Engineer: What is the target?

Analyst: It is a reverse transcriptase zinc-binding domain-containing protein from Gossypium, possibly just one domain of it.

Engineer: We start with a 68-residue minibinder.

Target sequence: MGIESFRWLVGNGQSILFWEDAWCGDRPLRVEFPRLFRLALNKKGKVIDFSISKGFKEVNWTDLFSRPLLEREVQMVSSLKEAVSNMILFPEVEDKLLWKHDSK

Starting binder sequence: SNALRKAYIKDVKEMLKEFKKAFGPKSKKAKKLEKFAKKAIKQIKKTDDSAKMHQLFEEFDNRDEELQ

The two are predicted to dock like this:
């Protein structure tokens, strides 16, 4: 039967919650990286708030967390970096919320 | 240092809370983890060495992992 899903098409990153919204992959980053979300200093930040030079390749990820990371948490950060590293922001483009209704 | 100590202690408490949600607050596993949490918090409060705080937290994290 039908399945509803939501996702964001990223433009300027001003309307999308980095952790809570589905903008990178199929699920929110808080679902994919729940331990890192627990440690995050800025749980309510927008995608643009985490970017540097319209991307994520220059981000100092260890500064985003409340304490020094354990080795297993460093590995989780590496996966987070890979998940977001190819995203690019476009300042003149609005973010677009997209959903589809599976009506087979 | 004091901010860091608070961060480790907060994390221990949050991990215990989530463990209690998953396994029940009166379960044998949750009671074991609570004893480890109290010990870890006590030890973290007694040191000013951030490397020692990290080590104590890692020991707690290992006990949490073993009990799941």
């Amino acid at each position: 039967m039908g399945i509803e899903s939501f996702r964001w098409l990223v433009g300027n990153g001003q309307s999308i919650l980095f952790w809570e919204d589905a903008w990178c992959g199929d699920r929110p980053l808080r679902v994919e990286f729940p331990r890192l979300f627990r440690l995050a200093l800025n749980k309510k930040g927008k995608v643009i708030d985490f970017s540097i030079s319209k991307g994520f390749k220059e981000v100092n990820w260890t500064d985003l967390f409340s304490r020094p990371l354990l080795e297993r948490e460093v590995q989780m950060v590496s996966s987070l970096k890979e998940a977001v590293s190819n995203m690019i922001l476009f300042p003149e483009v609005e973010d677009k919320l997209l959903w589809k209704h599976d009506s087979k | 240092s004091n901010a860091l100590r608070k961060a480790y202690i907060k994390d221990v408490k949050e991990m215990l809370k989530e463990f209690k949600k998953a396994f029940g607050p009166k379960s044998k596993k949750a009671k074991k983890l609570e004893k480890f949490a109290k010990k870890a918090i006590k030890q973290i409060k007694k040191t000013d060495d951030s490397a020692k705080m990290h080590q104590l937290f890692e020991e707690f994290d290992n006990r949490d992992e073993e009990l799941q």

Where does it sit?

Analyst: On an arginine-rich patch: target R35, R38, L39, E71 and R72 in helices, and the loop from S66 to L70. The binder presents its first and third helices. Every structure and binding outcome here is computed, not measured.

Engineer: What does D11N + E65D do to the binder? D11 in helix 1 forms salt bridges with target R38 and R67 but lies near the like-charged target E73. E65 in helix 3 pairs with target R72.

Analyst: The pair is predicted to weaken binding. N11 hydrogen-bonds to target R67, D65 keeps the R72 salt bridge, and binder E18 picks up R38. Lost charge or shorter reach could be responsible, but the mutations can't be separated.

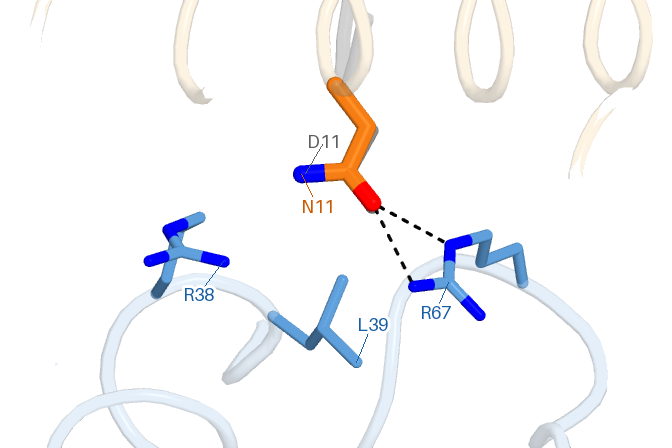
D11N beside target R38, L39 and R67, with the old side chain gray, the new one orange and target residues blue. Throughout, dashed lines are the polar contacts of just the one model drawn; the discussion ignores those that don't recur across predictions.

Engineer: And D64L? Binder D64, in helix 3, has no steady target contact.

Analyst: Predicted affinity is essentially unchanged, so the starting design remains the running best. L64 also makes no steady contact, which probably explains the indifference. Binder E65 shifts its salt bridge from target R72 to R35.

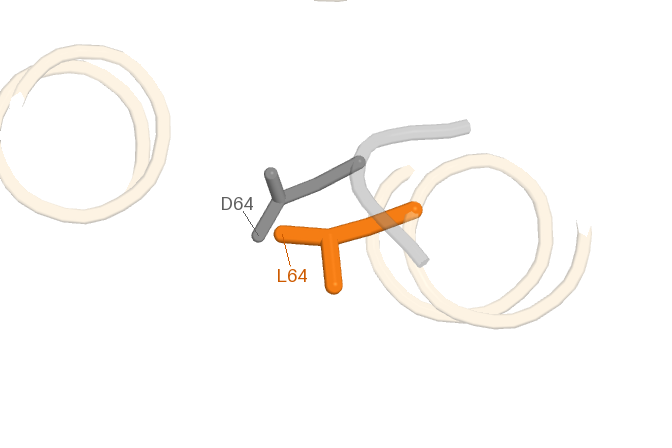
D64L, with no target residue near enough to draw.

Engineer: What about E14N + D61E? E14 in helix 1 rests against target R38. D61 in helix 3 pairs with target R35 and R72 and touches L70.

Analyst: Predicted affinity decreases sharply, and no reliable bound arrangement emerges. Glutamate keeps the charge at 61, so its extra length may matter, though losing the acid at 14 could too.

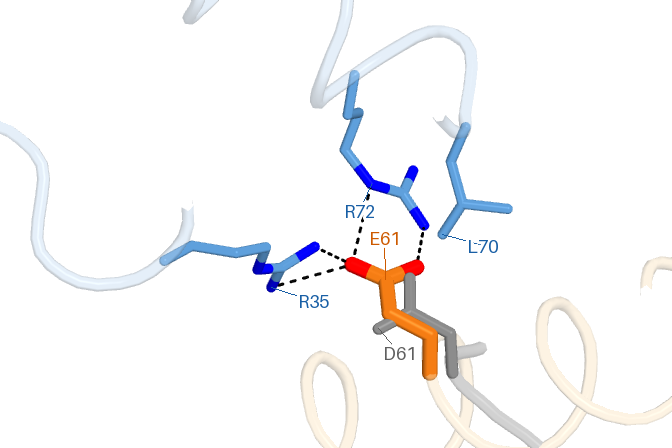
D61E with target R35, L70 and R72.

Engineer: Take A7E + Y8F, in helix 1. A7 grazes target S66 and R67, while Y8 lies against R67.

Analyst: This is computed to be strongly unfavorable. The binder can't be placed with confidence, so there are no contacts to say whether the larger residue at 7 or the missing hydroxyl at 8 is responsible.

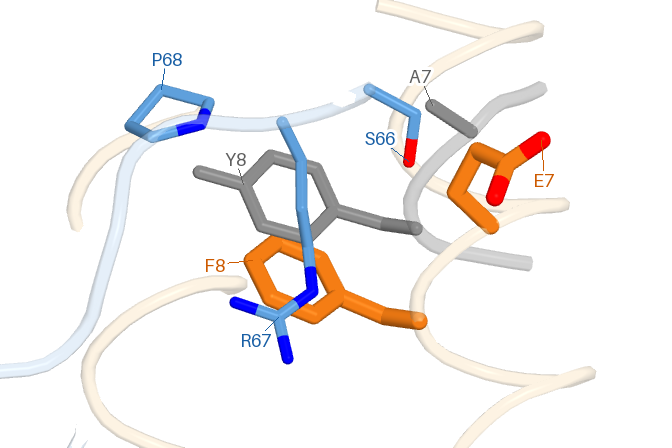
A7E + Y8F near target S66, R67 and P68.

Engineer: How does F57H + E58D fare? Both helix 3 residues contact target L70, and F57 also meets R67.

Analyst: It is predicted to weaken binding greatly, leaving the binder's placement uncertain. A more polar ring and a shorter acid may make poor neighbors for the target's leucine.

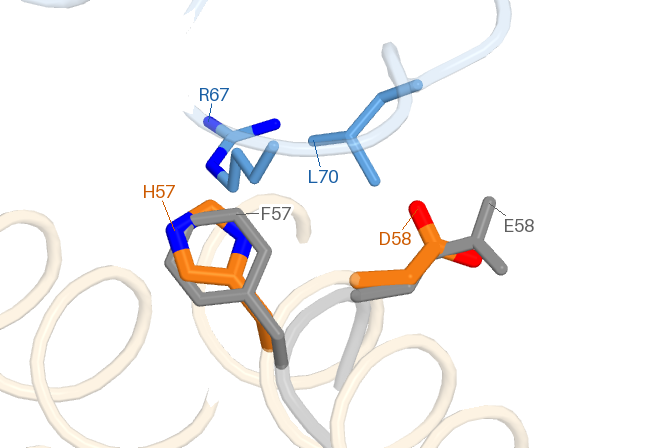
F57H + E58D beside target R67 and L70.

Engineer: H54M alone? H54, in helix 3, sits against target P68 and L70.

Analyst: Predicted affinity decreases. M54 touches the same residues, so the contacts don't explain it. Perhaps a flat ring fits against the proline better than a flexible chain.

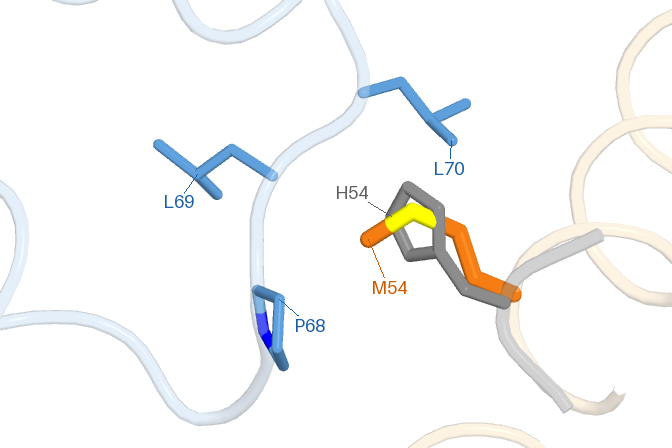
H54M with target P68, L69 and L70.

Engineer: What about A7K, replacing the alanine that brushes target S66 and R67?

Analyst: It is computed to be unfavorable. K7 leans on target S66, but it brings positive charge near R67, which may outweigh the added contact.

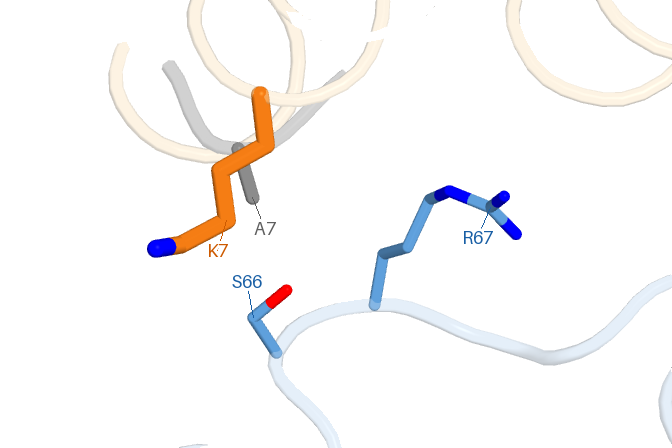
A7K next to target S66 and R67.

Engineer: Consider Y8F + H54N + F57N + E58M. Together, the old residues cover target R67, P68 and L70.

Analyst: Predicted affinity falls steeply, with no dependable model of the complex. Much of the surface facing the target loop changes at once, so no single mutation can be blamed.

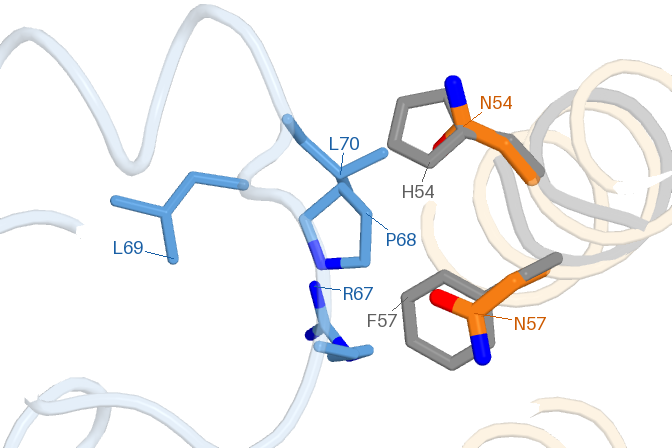
H54N + F57N, overlaid on the earlier design's pose, with target R67, P68, L69 and L70.

Engineer: And Y8L + E14P + E58M + E65K? The old residues meet target R67, R38, L70 and R72, respectively.

Analyst: The set is predicted to weaken binding. L8 and P14 keep their partners, M58 only skims target L70, and K65 touches R72 without a salt bridge. Binder E18 and D64 gain salt bridges, while D61 loses target R35. Proline in a helix and lysine beside arginine are both plausible costs.

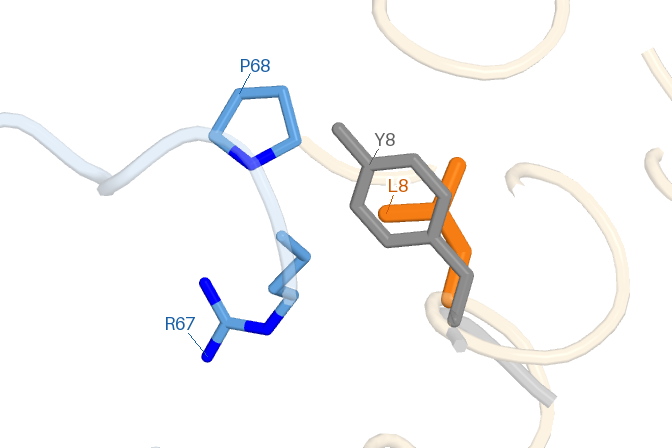
Y8L beside target R67 and P68.

Engineer: What happens with F57A + D64L? F57 lies against target R67 and L70, and D64 has no steady partner.

Analyst: Predicted affinity increases, making this the running best. A57 lightly touches target L70, L64 grazes R72, and binder E58 gains a hydrogen bond to the backbone of target E71, despite their like charges. D64L alone was neutral, which points to F57A or the pairing. Removing the ring may let helix 3 settle differently.

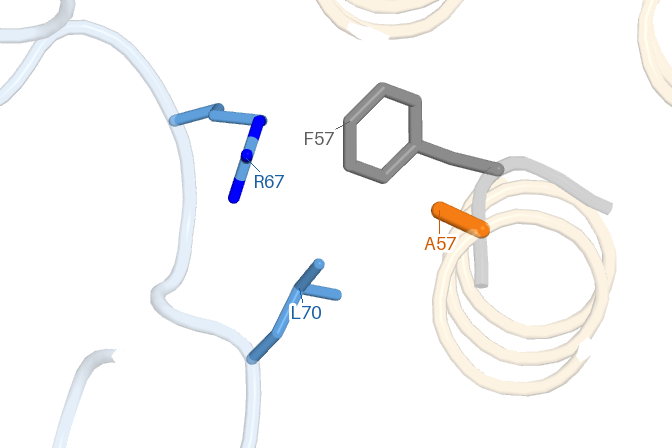
F57A with target R67 and L70.

Engineer: From there, E14D + K21N + A57F + L64D? E14 rests on target R38, K21 has no steady contact, and A57 and L64 graze target L70 and R72.

Analyst: This is computed to be unfavorable. D14 still meets target R38, while N21 and D64 have no steady partner. F57 regains R67, but binder E58 loses its backbone hydrogen bond. That fits the idea of an obstructing ring, without isolating it.

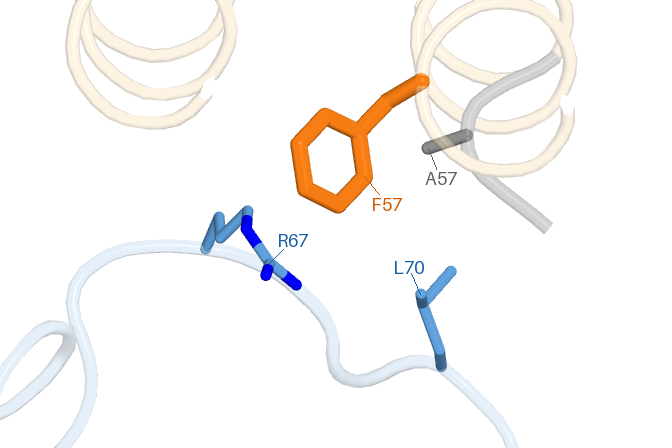
A57F with target R67 and L70.

Engineer: Next is L4F + Y8F + E14K + D61Y. L4 and Y8 contact target R67, E14 contacts R38, and D61 pairs with R35 and R72 beside L70.

Analyst: Binding is predicted to weaken severely, and no trustworthy pose appears. Removing acids and adding a lysine probably suits the target's arginines poorly, and the added bulk may contribute.

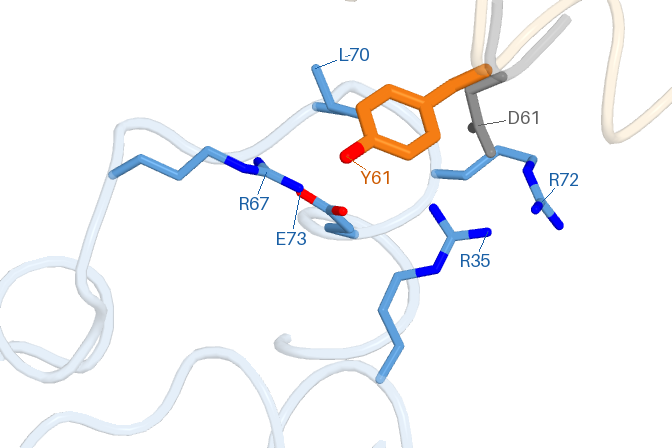
D61Y, overlaid on the earlier design's pose, among target R35, R67, L70, R72 and E73.

Engineer: What about D11S? In the running best, D11 lies against target R67 and forms a salt bridge with it.

Analyst: It is predicted to strengthen binding and is carried forward. S11 hydrogen-bonds to target R67, and binder A7, M15 and E18 now press against target R67, R35 and R38, respectively. A smaller polar residue may let helix 1 sit more snugly.

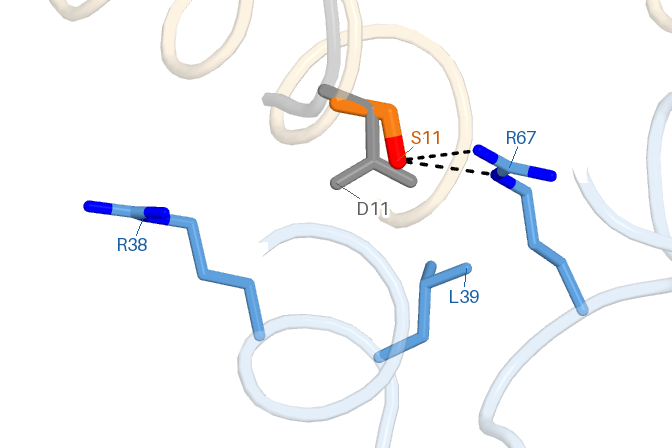
D11S near target R38, L39 and R67.

Engineer: And S11A, which removes the hydroxyl bonded to target R67?

Analyst: Predicted affinity decreases. A11 only brushes R67, and binder E14 loses contact with target R38. Small size alone seems insufficient; the hydrogen bond probably matters.

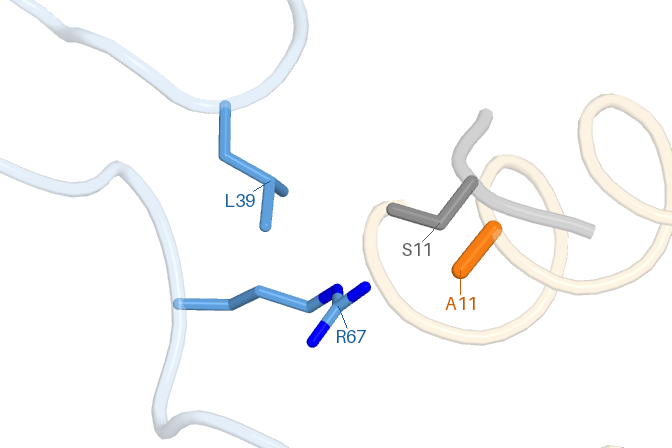
S11A beside target L39 and R67.

Engineer: Take E14D + E18R + E58G + D61E. E18 in helix 1 pairs with target R38, which E14 also touches. E58 meets target L70 and the E71 backbone, and D61 bridges R35 and R72.

Analyst: The combination is computed to be highly unfavorable, and the binding geometry is unresolved. Binder R18 could repel target R38, glycine could loosen helix 3, and the acid at 61 is again lengthened.

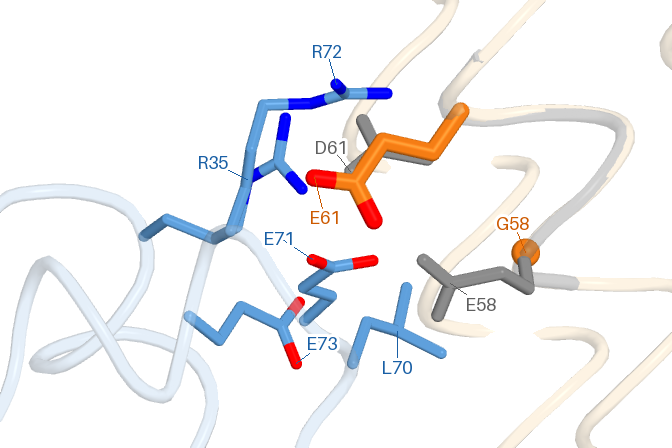
E58G + D61E, overlaid on the earlier design's pose, with target R35, L70, E71, R72 and E73.

Engineer: How about E14D + M15E + K45N + E65F? E14, M15 and E65 rest against target R38, R35 and R72, respectively. K45, in helix 2, has no steady contact.

Analyst: Predicted affinity increases, and all four mutations join the running best. E15 forms salt bridges with target R35 and R38, while D14 now only grazes R38. F65 lies against target R72, and N45 stays off the interface. An acid between arginines and an aromatic ring beside one both make chemical sense, but neither is tested alone.

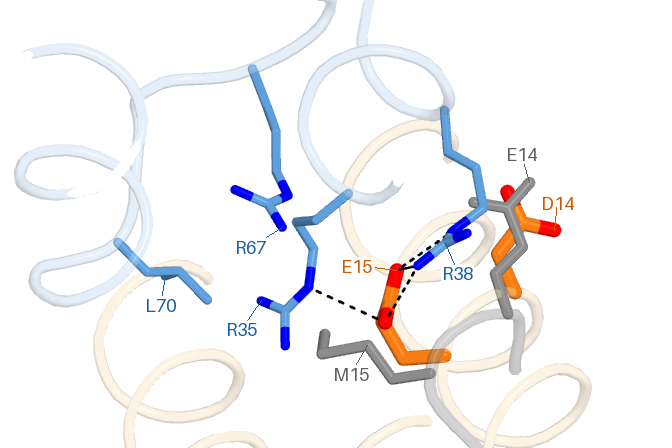
E14D + M15E with target R35, R38, R67 and L70.

Engineer: And E58Y? E58 touches target L70 and hydrogen-bonds to the E71 backbone, close to that residue's negative charge.

Analyst: Predicted affinity holds about level, so E58 stays. Y58 makes only light contact with target L70 and E71. Relief from repulsion may offset the lost hydrogen bond, which does not appear essential.

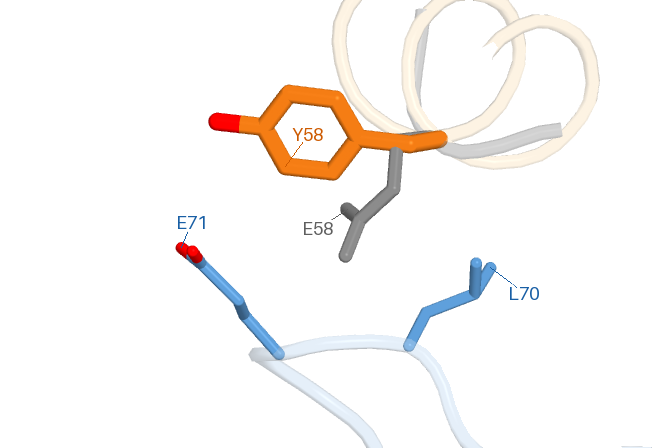
E58Y next to target L70 and E71.

Engineer: What of D14V + E58K + D61L + F65L? D14 grazes target R38, E58 meets L70 and E71, D61 pairs with R35 and R72, and F65 rests on R72.

Analyst: These are predicted to weaken binding substantially. V14, L61 and L65 touch target R38, L70 and R72, respectively, while K58 skims L70 and E71. The salt bridges from binder positions 61 and 18 vanish, as does binder N62's hydrogen bond to target R72. Nonpolar contact probably can't replace that polar network.

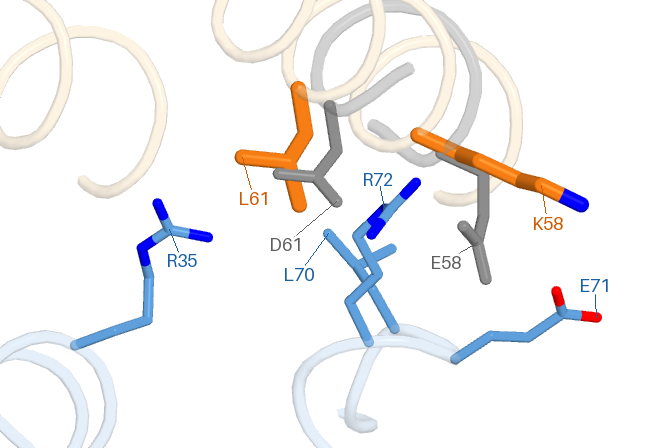
E58K + D61L with target R35, L70, E71 and R72.

Engineer: And Y8H + E18Q + A57K + E58A? Y8 contacts target R67, E18 pairs with R38, A57 and E58 touch L70, and E58 also bonds to the E71 backbone.

Analyst: Predicted affinity drops markedly, with no credible docking position. Lost acids and a long cation near target R67 are possible causes, though the effects are entangled.

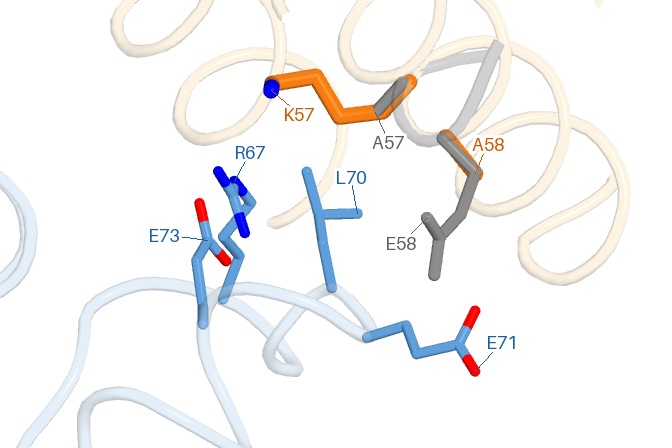
A57K + E58A, overlaid on the earlier design's pose, with target R67, L70, E71 and E73.

Engineer: Which design is best overall?

Analyst: The one carrying D11S + E14D + M15E + K45N + F57A + D64L + E65F. Its predicted affinity is far above the starting design's, and its interface is modelled with confidence.

Final binder sequence: SNALRKAYIKSVKDELKEFKKAFGPKSKKAKKLEKFAKKAIKQINKTDDSAKMHQLAEEFDNRLFELQ

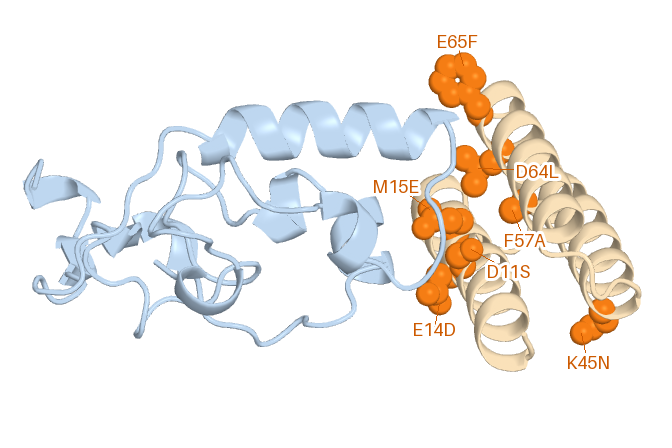
The whole final complex, with the target pale blue, the binder pale orange and side chains that differ from the start as orange spheres.

Engineer: So what does this target want from a binder?

Analyst: The predictions favor well-placed acids facing its arginines: binder E15 and E18 toward target R35 and R38, and D61 between R35 and R72. Every design replacing D61 is computed to be much less favorable, even with glutamate, though each carries other mutations. Binder N62 and F65 add a hydrogen bond and a ring at target R72.

Along the target loop, the predictions favor a small hydrogen-bonding serine at binder position 11, L4 and Y8 against target R67, histidine at 54 against P68 and L70, and probably alanine at 7 and 57. Position 58 accepts glutamate or tyrosine. They argue against adding positive charge near the target's arginines, crowding position 57, or trading the salt bridges at 61 for nonpolar contact.